Mutating a nanobody against an SRPBCC family protein

The target is an SRPBCC family protein from Streptosporangiales: MRLLRGRVPSGLALQRGERPLASAPTRGGSHVVATTTALHLPTESGGFTRLPWEHVDQASWKDGWLHVHETSGGAEHHVRLTDPGSVPETVRERVTSTIAVSHHAKLPGGAKVRIAGRRPASGGDVRWSFVFDAGLDPDDPGLRAQAEQALQDLRRQTGL

The starting nanobody, numbered sequentially like the target: QVQLVESGGGLVQTGDSLRLSCAASGRTSRIFAMGWFRQAPGKERELVAAINWGNGRTYYADFAKGRFTISRDNAKNMLYLRMSSLKPEDTAVYYCAATEDTTGPRNLEAYDYWGQGTQVTVSS

Predicted structure:
């Protein structure tokens, strides 16, 4: 196992076989740690949340901020990194490496959805998620039913 | 760009109560948390209390627990600190602050937006 020089913060729980790849200090005295299987982010309560790479829909680096948007209508993370090291590039590479399928579909009624299939870095089945256009209710049962049908069609066509 | 304006400071006596207010304006949609900090002469600025702007979860310094209450009014973009059972050691400049950083609402260094401060003086 390769450990980052600098510090793996106390309280960071790594899974079996999970190895740190990049680390950067946060302004509150904690760290962001990118590993082979997950992104570890400090929480507002002082610990860490572990975000598997396949649970990340988008990540970006701009003006000293790391932005991370979770899949399936999940949380957004907004982290200031003044000394980012290789974290931004590592995050981009790890998130991109999970992508098996990304497909834009137009649903009946004209709504648009992006269907994303991501392979867990730790192994296992493709994890599917939907990203609906802004202004649409992702919990609308009719919209979700249409999106699920489009997913079925996509899986049949791709064999995933 | 977030602007913060405090009010409500002043001179009070030991045992009194006082309410501080902070009006937030500008691009407030990105605020993750707001907090009150204080600085006595010759001392480091320190957290008094913080609140998650979205869900209302609160955090208090040990000296504030049981005596101070942080609250928010999202509709008016107002932050409040109710201070009761005031002691001379509470004498300080009190600052309103805001952060967009989701990793550290209790950490002074994570706060980018600061008010001008309001003086609270507690006499014996």
């Amino acid at each position: 196992m390769r450990l980052l020089r600098g510090r793996v913060p106390s309280g960071l729980a790594l899974q079996r076989g999970e190895r740190p790849l990049a680390s950067a200090p946060t302004r509150g005295g904690s760290h962001v740690v990118a590993t082979t299987t997950a992104l570890h982010l400090p929480t507002e309560s002082g610990g860490f949340t572990r975000l598997p790479w396949e649970h990340v829909d988008q990540a970006s680096w701009k003006d000293g901020w790391l932005h991370v948007h979770e899949t399936s209508g999940g949380a957004e993370h907004h982290v200031r990194l003044t000394d980012p090291g290789s974290v931004p590039e590592t995050v981009r590479e790890r998130v991109t490496s999970t992508i098996a399928v990304s497909h834009h579909a137009k649903l009946p009624g004209g709504a648009k959805v992006r269907i994303a299939g991501r392979r867990p870095a730790s192994g296992g089945d493709v994890r599917w998620s939907f990203v609906f256009d802004a202004g649409l209710d992702p919990d609308d049962p009719g919209l979700r039913a249409q999106a699920e049908q489009a997913l079925q069609d996509l899986r049949r066509q791709t064999g995933l | 760009q977030v602007q913060l304006v405090e009010s409500g400071g002043g001179l009070v006596q030991t045992g009194d109560s006082l309410r501080l207010s902070c009006a937030a304006s500008g691009r407030t949609s990105r605020i993750f948390a707001m907090g009150w900090f204080r600085q006595a002469p010759g001392k480091e600025r320190e957290l008094v209390a913080a609140i998650n702007w979205g869900n209302g979860r609160t955090y208090y310094a040990d000296f504030a627990k049981g005596r101070f209450t942080i609250s928010r009014d999202n509709a008016k973009n107002m932050l409040y600190l109710r201070m009761s059972s005031l002691k001379p050691e509470d004498t300080a400049v009190y600052y309103c602050a805001a952060t967009e950083d989701t990793t550290g609402p209790r950490n002074l260094e994570a706060y980018d937006y600061w008010g001008q401060g309001t003086q609270v003086t507690v006499s014996s």

All structures and binding changes here are computed predictions, not lab measurements.

The first mutant is N55R, in CDR2, where the asparagine only grazes the target's E44. N55R is a predicted gain for binding and is carried forward. The arginine makes no lasting contact, though binder E100 now rests against target H78. A positive charge near E44 might help from a distance, but the contacts don't establish that.

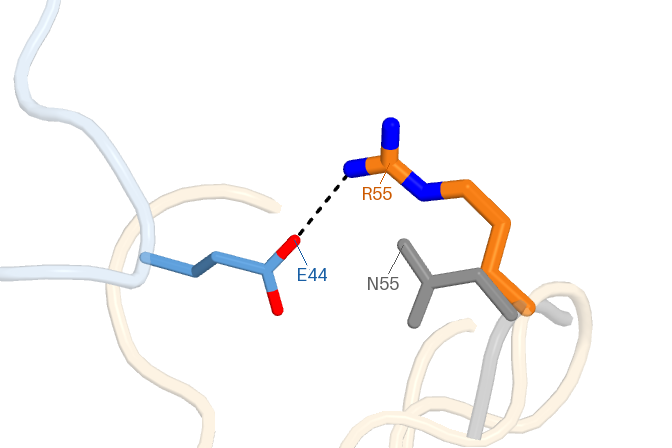
N55R beside target E44, with the old side chain in gray, the new one in orange and target residues in blue. Here and below, any dashes link polar atoms that lie close in one sampled model; the discussion ignores those that don't recur across predictions.

T103F changes a CDR3 threonine that sits against the target's P42 and V79. Its predicted effect on binding is strongly negative, so T103 stays. The mutant has no reliable docked structure. Phenylalanine might seem a good partner for those nonpolar residues, but the likely problem is that its ring needs much more room than threonine does.

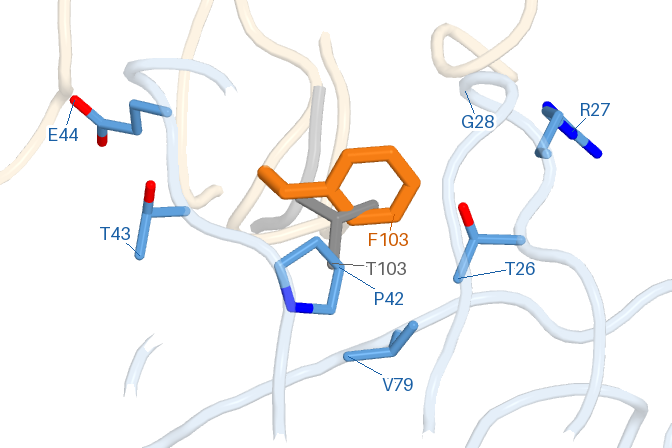
T103F among target residues including P42, T43 and V79.

Next come R30D, Y59D and T102P together. R30 in CDR1 skims target H67 and H78, and Y59 in CDR2 hydrogen-bonds to target E44. T102 in CDR3 lies against target H77 and H78 and hydrogen-bonds to the H78 backbone, including through its own main chain.

Relative to the best design so far, the trio makes the predicted interaction much weaker, and it is dropped. No convincing complex emerges. Proline lacks a backbone NH and could disrupt pairing with the target strand, while D59 could repel E44, but the blame can't be assigned to one mutation.

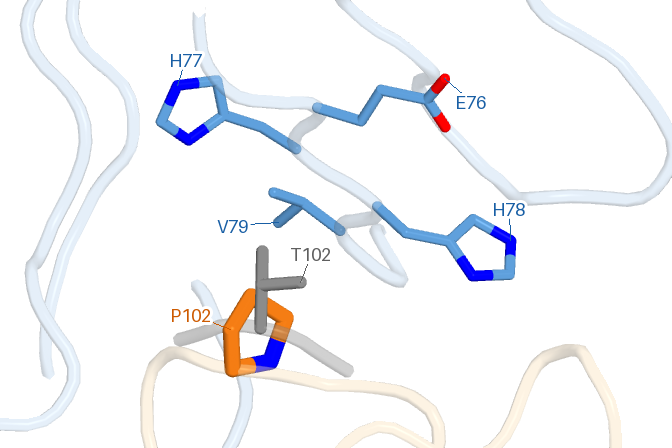
T102P overlaid on the earlier complex, beside target H77 and H78.

D112W replaces a CDR3 aspartate that forms a salt bridge with target R27. With this mutation, the complex is predicted to form far less readily, so D112 is retained. The binder's placement becomes uncertain. Tryptophan removes the negative charge and adds considerable bulk, and either could be responsible.

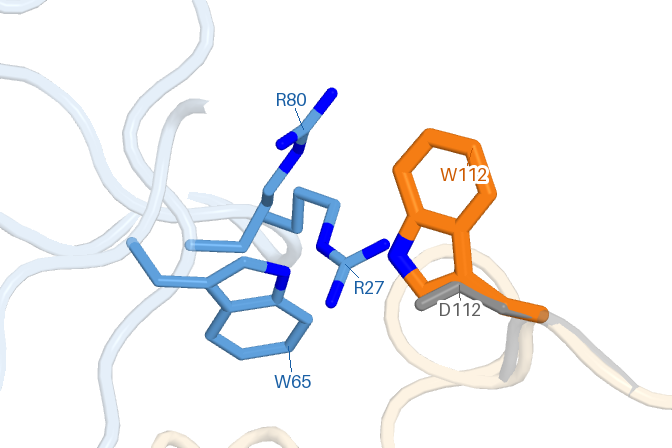
D112W overlaid on the earlier complex, near target R27, W65 and R80.

A110N is also in CDR3, where the alanine hydrogen-bonds to target R27 through its backbone. Incorporating A110N is expected to boost affinity, and it joins N55R in the best design so far.

Asparagine keeps that bond and adds one to the backbone of target G28. Binder E109 also picks up a backbone bond to R27, while binder E100 loses contact with target H78. The amide probably helps by giving this target loop a polar partner that a methyl group can't supply.

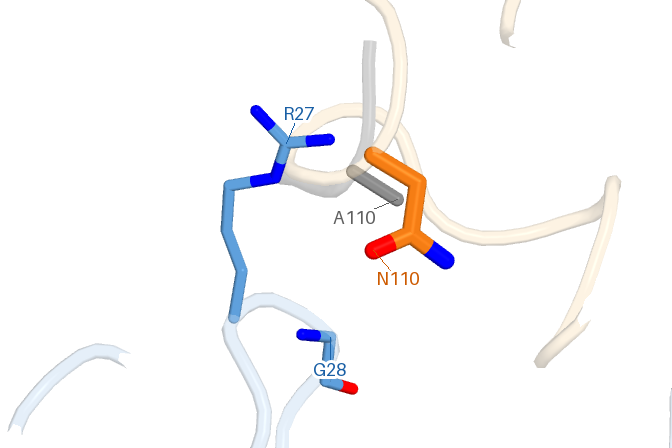
A110N next to target R27 and G28.

The next mutant combines T102P, R106K and D112E, all in CDR3. T102 pairs with the target strand at H78, R106 has no stable contact in the current model, and D112 holds the salt bridge to target R27. If these mutations were made, binding would be badly compromised according to the prediction, so none is kept.

There is no dependable bound structure to inspect. T102P again looks suspicious, but even the charge-preserving D112E lengthens a side chain and could misalign the salt bridge.

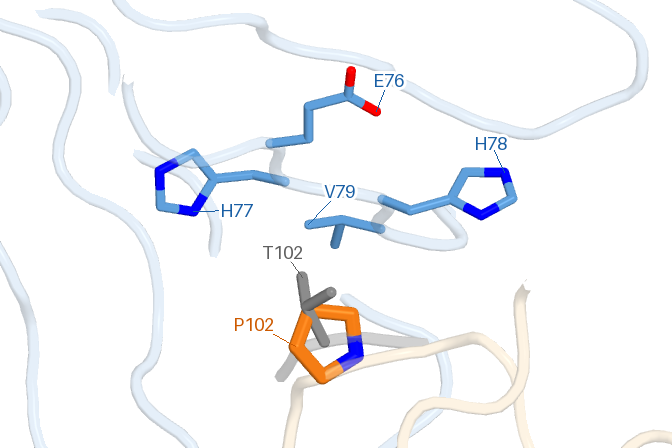
T102P overlaid on the earlier complex, along target E76 to V79.

D112R reverses the charge of the aspartate paired with target R27. It is a large predicted loss for binding and is discarded. The model can't settle on a binding orientation. That fits simple electrostatics, since an attractive pair would become two arginines facing each other.

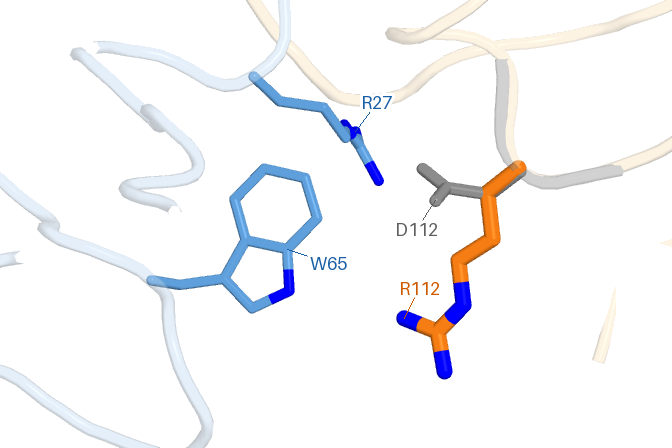
D112R overlaid on the earlier complex, near target R27 and W65.

G54N, N107V and E109R are tested together. G54 in CDR2 has no persistent contact. In CDR3, N107 rests on target G28 and hydrogen-bonds to its backbone, while E109 leans on target R27 and bonds to it through the binder's backbone. The predicted effect on binding is positive, and all three are carried forward.

N54 still makes no regular contact, V107 keeps the packing against G28 without the hydrogen bond, and R109 keeps only the backbone bond to R27. These contacts don't explain the gain, and no single mutation can take the credit.

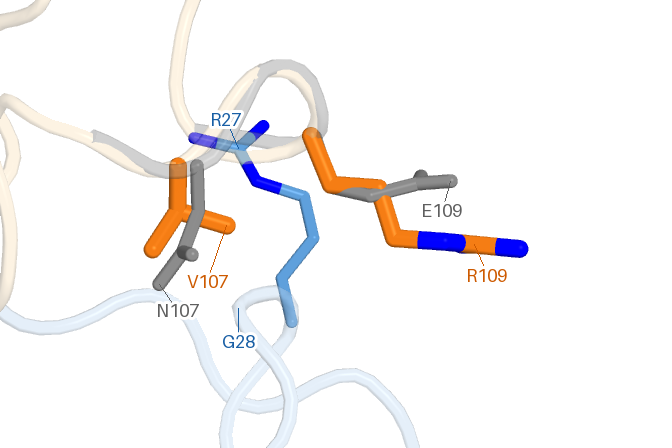
E109R and N107V beside target R27 and G28.

R109Y changes that new arginine, whose link to target R27 runs through its main chain. Compared with the best design so far, it makes the modelled interaction much weaker, so R109 remains. No trustworthy complex is produced. Tyrosine could in principle make the same backbone bond, so the contacts offer no clear reason. Perhaps the loop accommodates flexible, charged glutamate or arginine more easily than a rigid ring.

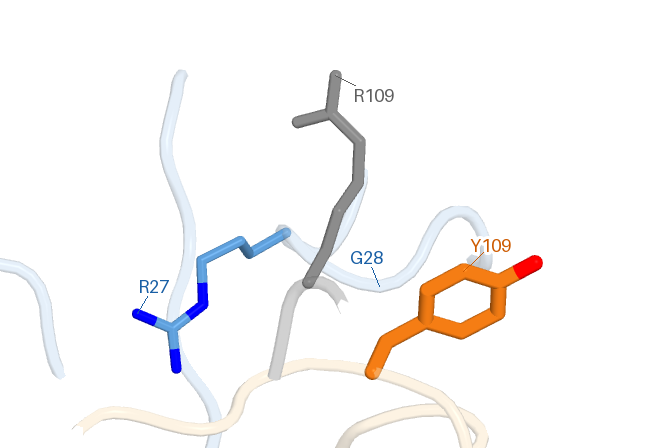
R109Y overlaid on the earlier complex, next to target R27 and G28.

D101Q, R106K and N110T all fall in CDR3. D101 sits against target W65 and hydrogen-bonds to the backbone of target R80. R106 now bonds to the backbone of target S45, and N110 bonds to target R27 and G28. With these mutations, the complex is predicted to form less readily, and the set is dropped.

Q101 keeps the aspartate's contacts and also reaches target V79 and the R27 backbone. Binder T103 trades its packing on V79 for a bond to the target's T43 backbone. Meanwhile K106 loses hold of S45, and T110 only brushes R27 and G28. Losing the N110 bonds is a plausible cause, though it isn't isolated here.

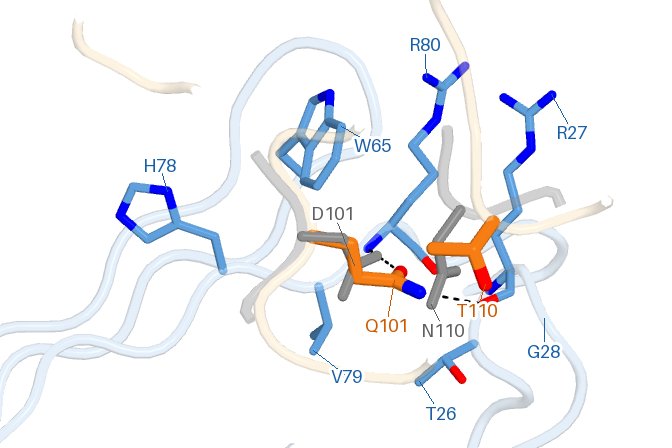
D101Q and N110T with target residues including R27, G28, W65 and R80.

Another CDR3 combination is T102G, P105R and N110K. T102 lies along target H77 and H78, P105 presses against target E44, and N110 ties into target R27 and G28. Incorporating them is predicted to reduce affinity sharply, so they are left out.

The binding arrangement is too uncertain to read. Adding a glycine and removing a proline could loosen CDR3, and K110 brings a positive charge close to R27, but their contributions can't be separated.

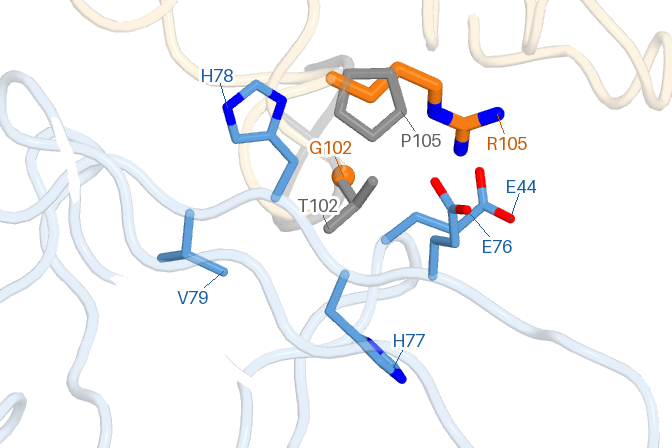
T102G and P105R overlaid on the earlier complex, near target E44, H77 and H78.

F32G removes a CDR1 ring that lies against target E44. If it were made, the model suggests binding would be compromised, so F32 stays.

Glycine has no sustained contact, and CDR3 changes too. Binder D101 loses its bond to target R80 and binder R109 its bond to target R27, while binder E100 gains contact with target W65 and binder R106 bonds to the E44 backbone. The ring probably both covers E44 and helps position CDR3.

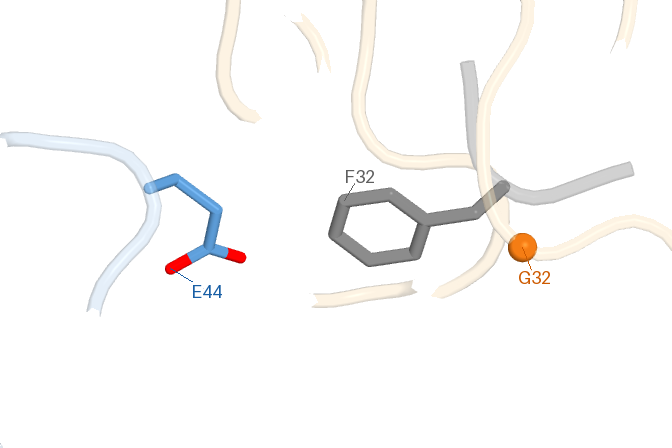
F32G beside target E44.

D112A trims the salt-bridge partner of target R27 to a methyl group. It is a large loss for predicted binding and is not kept. Alanine makes only glancing contact with R27, and binder N110 loses its backbone bond to that residue as well. Since small, bulky and positive replacements all fare poorly, the carboxylate itself probably matters, perhaps by holding R27 where the rest of CDR3 can reach it.

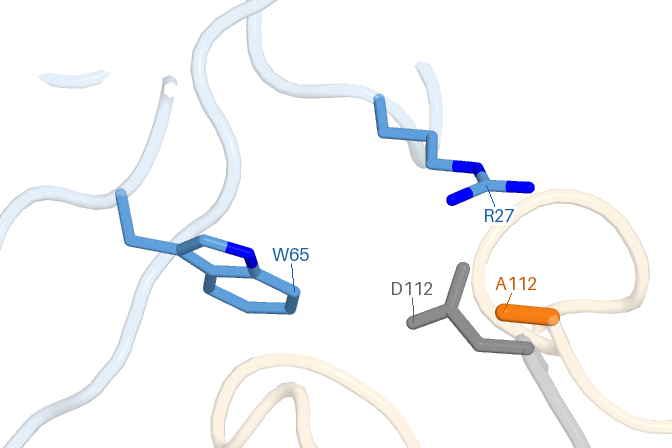
D112A near target R27 and W65.

V107P alters the CDR3 valine resting on target G28. The computed effect on binding is strongly negative, so V107 is retained.

Proline makes no consistent contact. Binder P105 comes off target E44, R109 loses its bond to target R27, and N110 loses its bond to target G28. There is new packing, of binder E100 and D112 on target W65 and of N110 on R27, but it evidently doesn't compensate. Asparagine and valine both fit here, so proline's backbone constraint probably reshapes the loop.

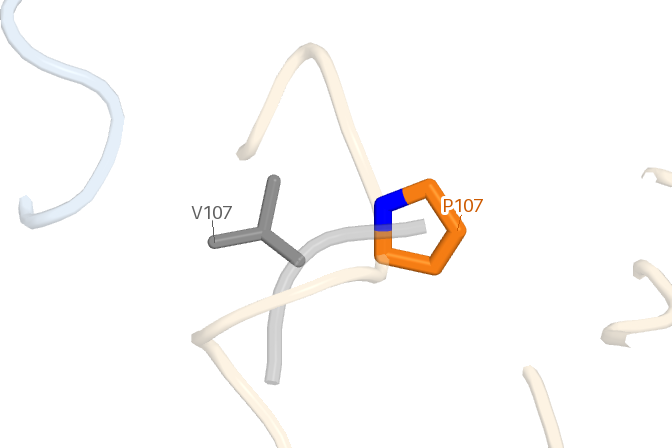
V107P, with the earlier binder overlaid on the new complex.

Y59F, D101N and P105E come as a set. Y59 lies against and hydrogen-bonds to target E44, D101 contacts target W65 and R80, and P105 also touches E44. Relative to the best design so far, they make the predicted interaction far weaker and are discarded.

No credible docked structure results. P105E is a reasonable suspect because it puts an acid next to E44 and frees the backbone, but the subtler losses of a hydroxyl at 59 and a charge at 101 could contribute.

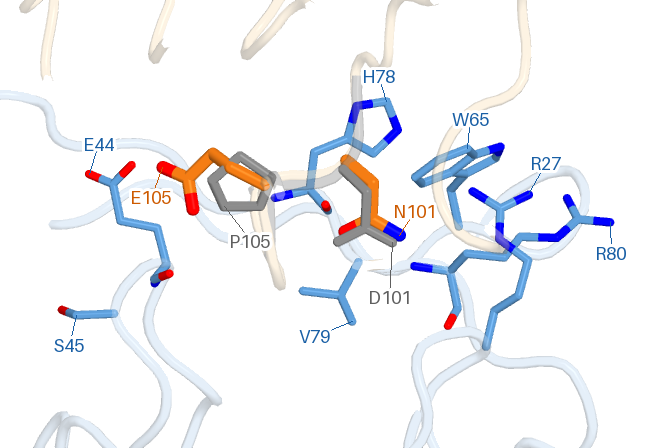
D101N and P105E overlaid on the earlier complex, near target E44, W65 and R80.

R106K on its own swaps the arginine that hydrogen-bonds to the backbone of target S45. With it, the complex is predicted to form about as readily, and the best design so far is unchanged. Lysine keeps the charge but only skims S45, so that bond seems dispensable. This also suggests that the loss with D101Q, R106K and N110T came mainly from the other two mutations.

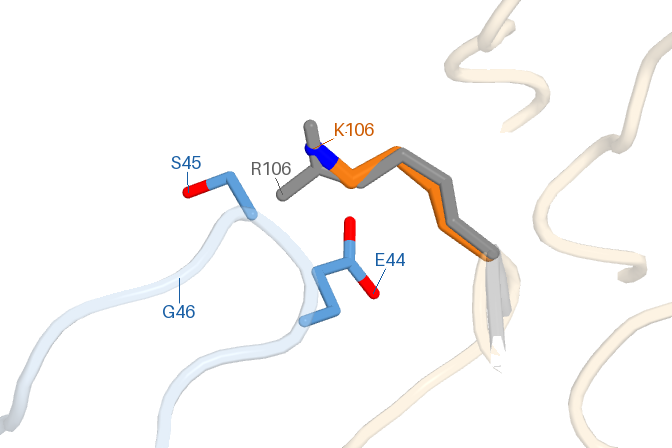
R106K beside target E44, S45 and G46.

N52D changes a CDR2 asparagine that hydrogen-bonds to target E44. Incorporating it is expected to reduce affinity, so N52 stays. The aspartate no longer holds a contact, and binder F32 also comes away from E44. The likely reason is that an amide can donate a hydrogen bond to glutamate, whereas a similarly sized carboxylate repels it.

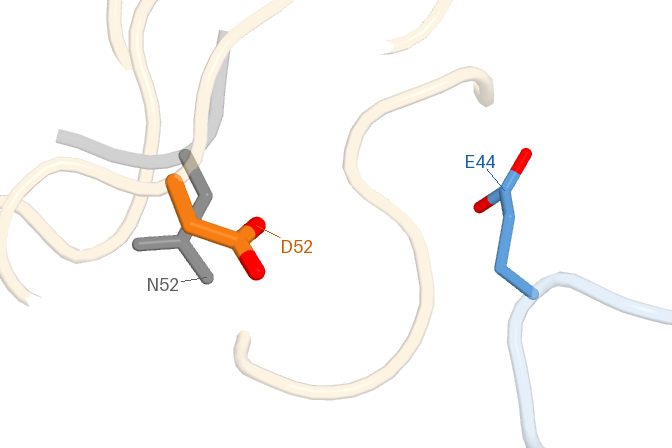
N52D next to target E44.

Y59W enlarges the CDR2 ring that both rests on and hydrogen-bonds to target E44. If it were made, predicted binding would be essentially untouched, and Y59 is kept. Tryptophan preserves the packing without the hydrogen bond. Aromatic coverage may therefore matter more than the hydroxyl, or the larger ring may make up for its loss.

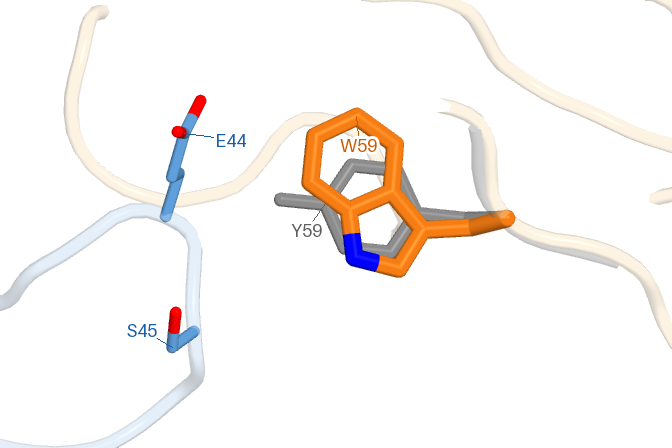
Y59W beside target E44 and S45.

The best design overall carries G54N, N55R, N107V, E109R and A110N. It is predicted to bind far better than the start, and its interface is modelled with confidence.

Its sequence is: QVQLVESGGGLVQTGDSLRLSCAASGRTSRIFAMGWFRQAPGKERELVAAINWNRGRTYYADFAKGRFTISRDNAKNMLYLRMSSLKPEDTAVYYCAATEDTTGPRVLRNYDYWGQGTQVTVSS

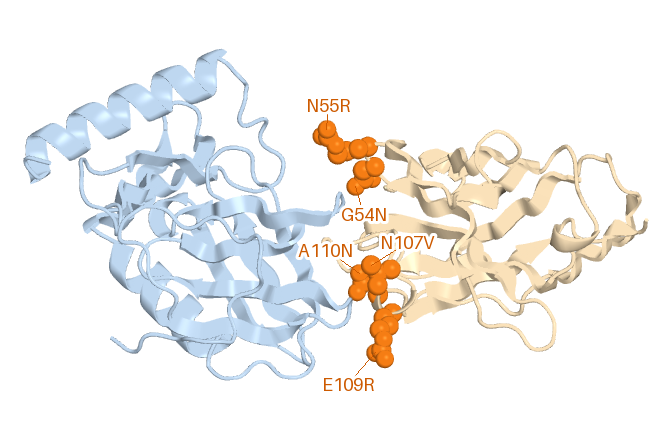
The whole final complex, with the target in pale blue, the binder in pale orange and side chains that differ from the start as orange spheres.

For this target, the predictions favor a CDR3 that grips both the R27–G28 loop and the strand around H78. At the target loop, they favor aspartate at binder 112 for the salt bridge and asparagine at 110 for hydrogen bonding, with valine at 107 and arginine at 109 supported only as part of a combination. Along the strand, they favor keeping T102 paired with target H78 and a compact threonine at 103 against target P42 and V79, with D101 next to target W65 and R80.

Around target E44, the predictions favor a ring at binder 32, a neutral hydrogen-bond donor at 52 and tyrosine or tryptophan at 59, with P105 left in place and arginine at 55. Position 106 accepts arginine or lysine. They argue against removing the charge at 112, large rings at 103 or 109, proline at 107, glycine at 32 and an acid at 52. Proline or glycine at 102 and acids at 59 or 105 also look risky, although those appear only alongside other mutations.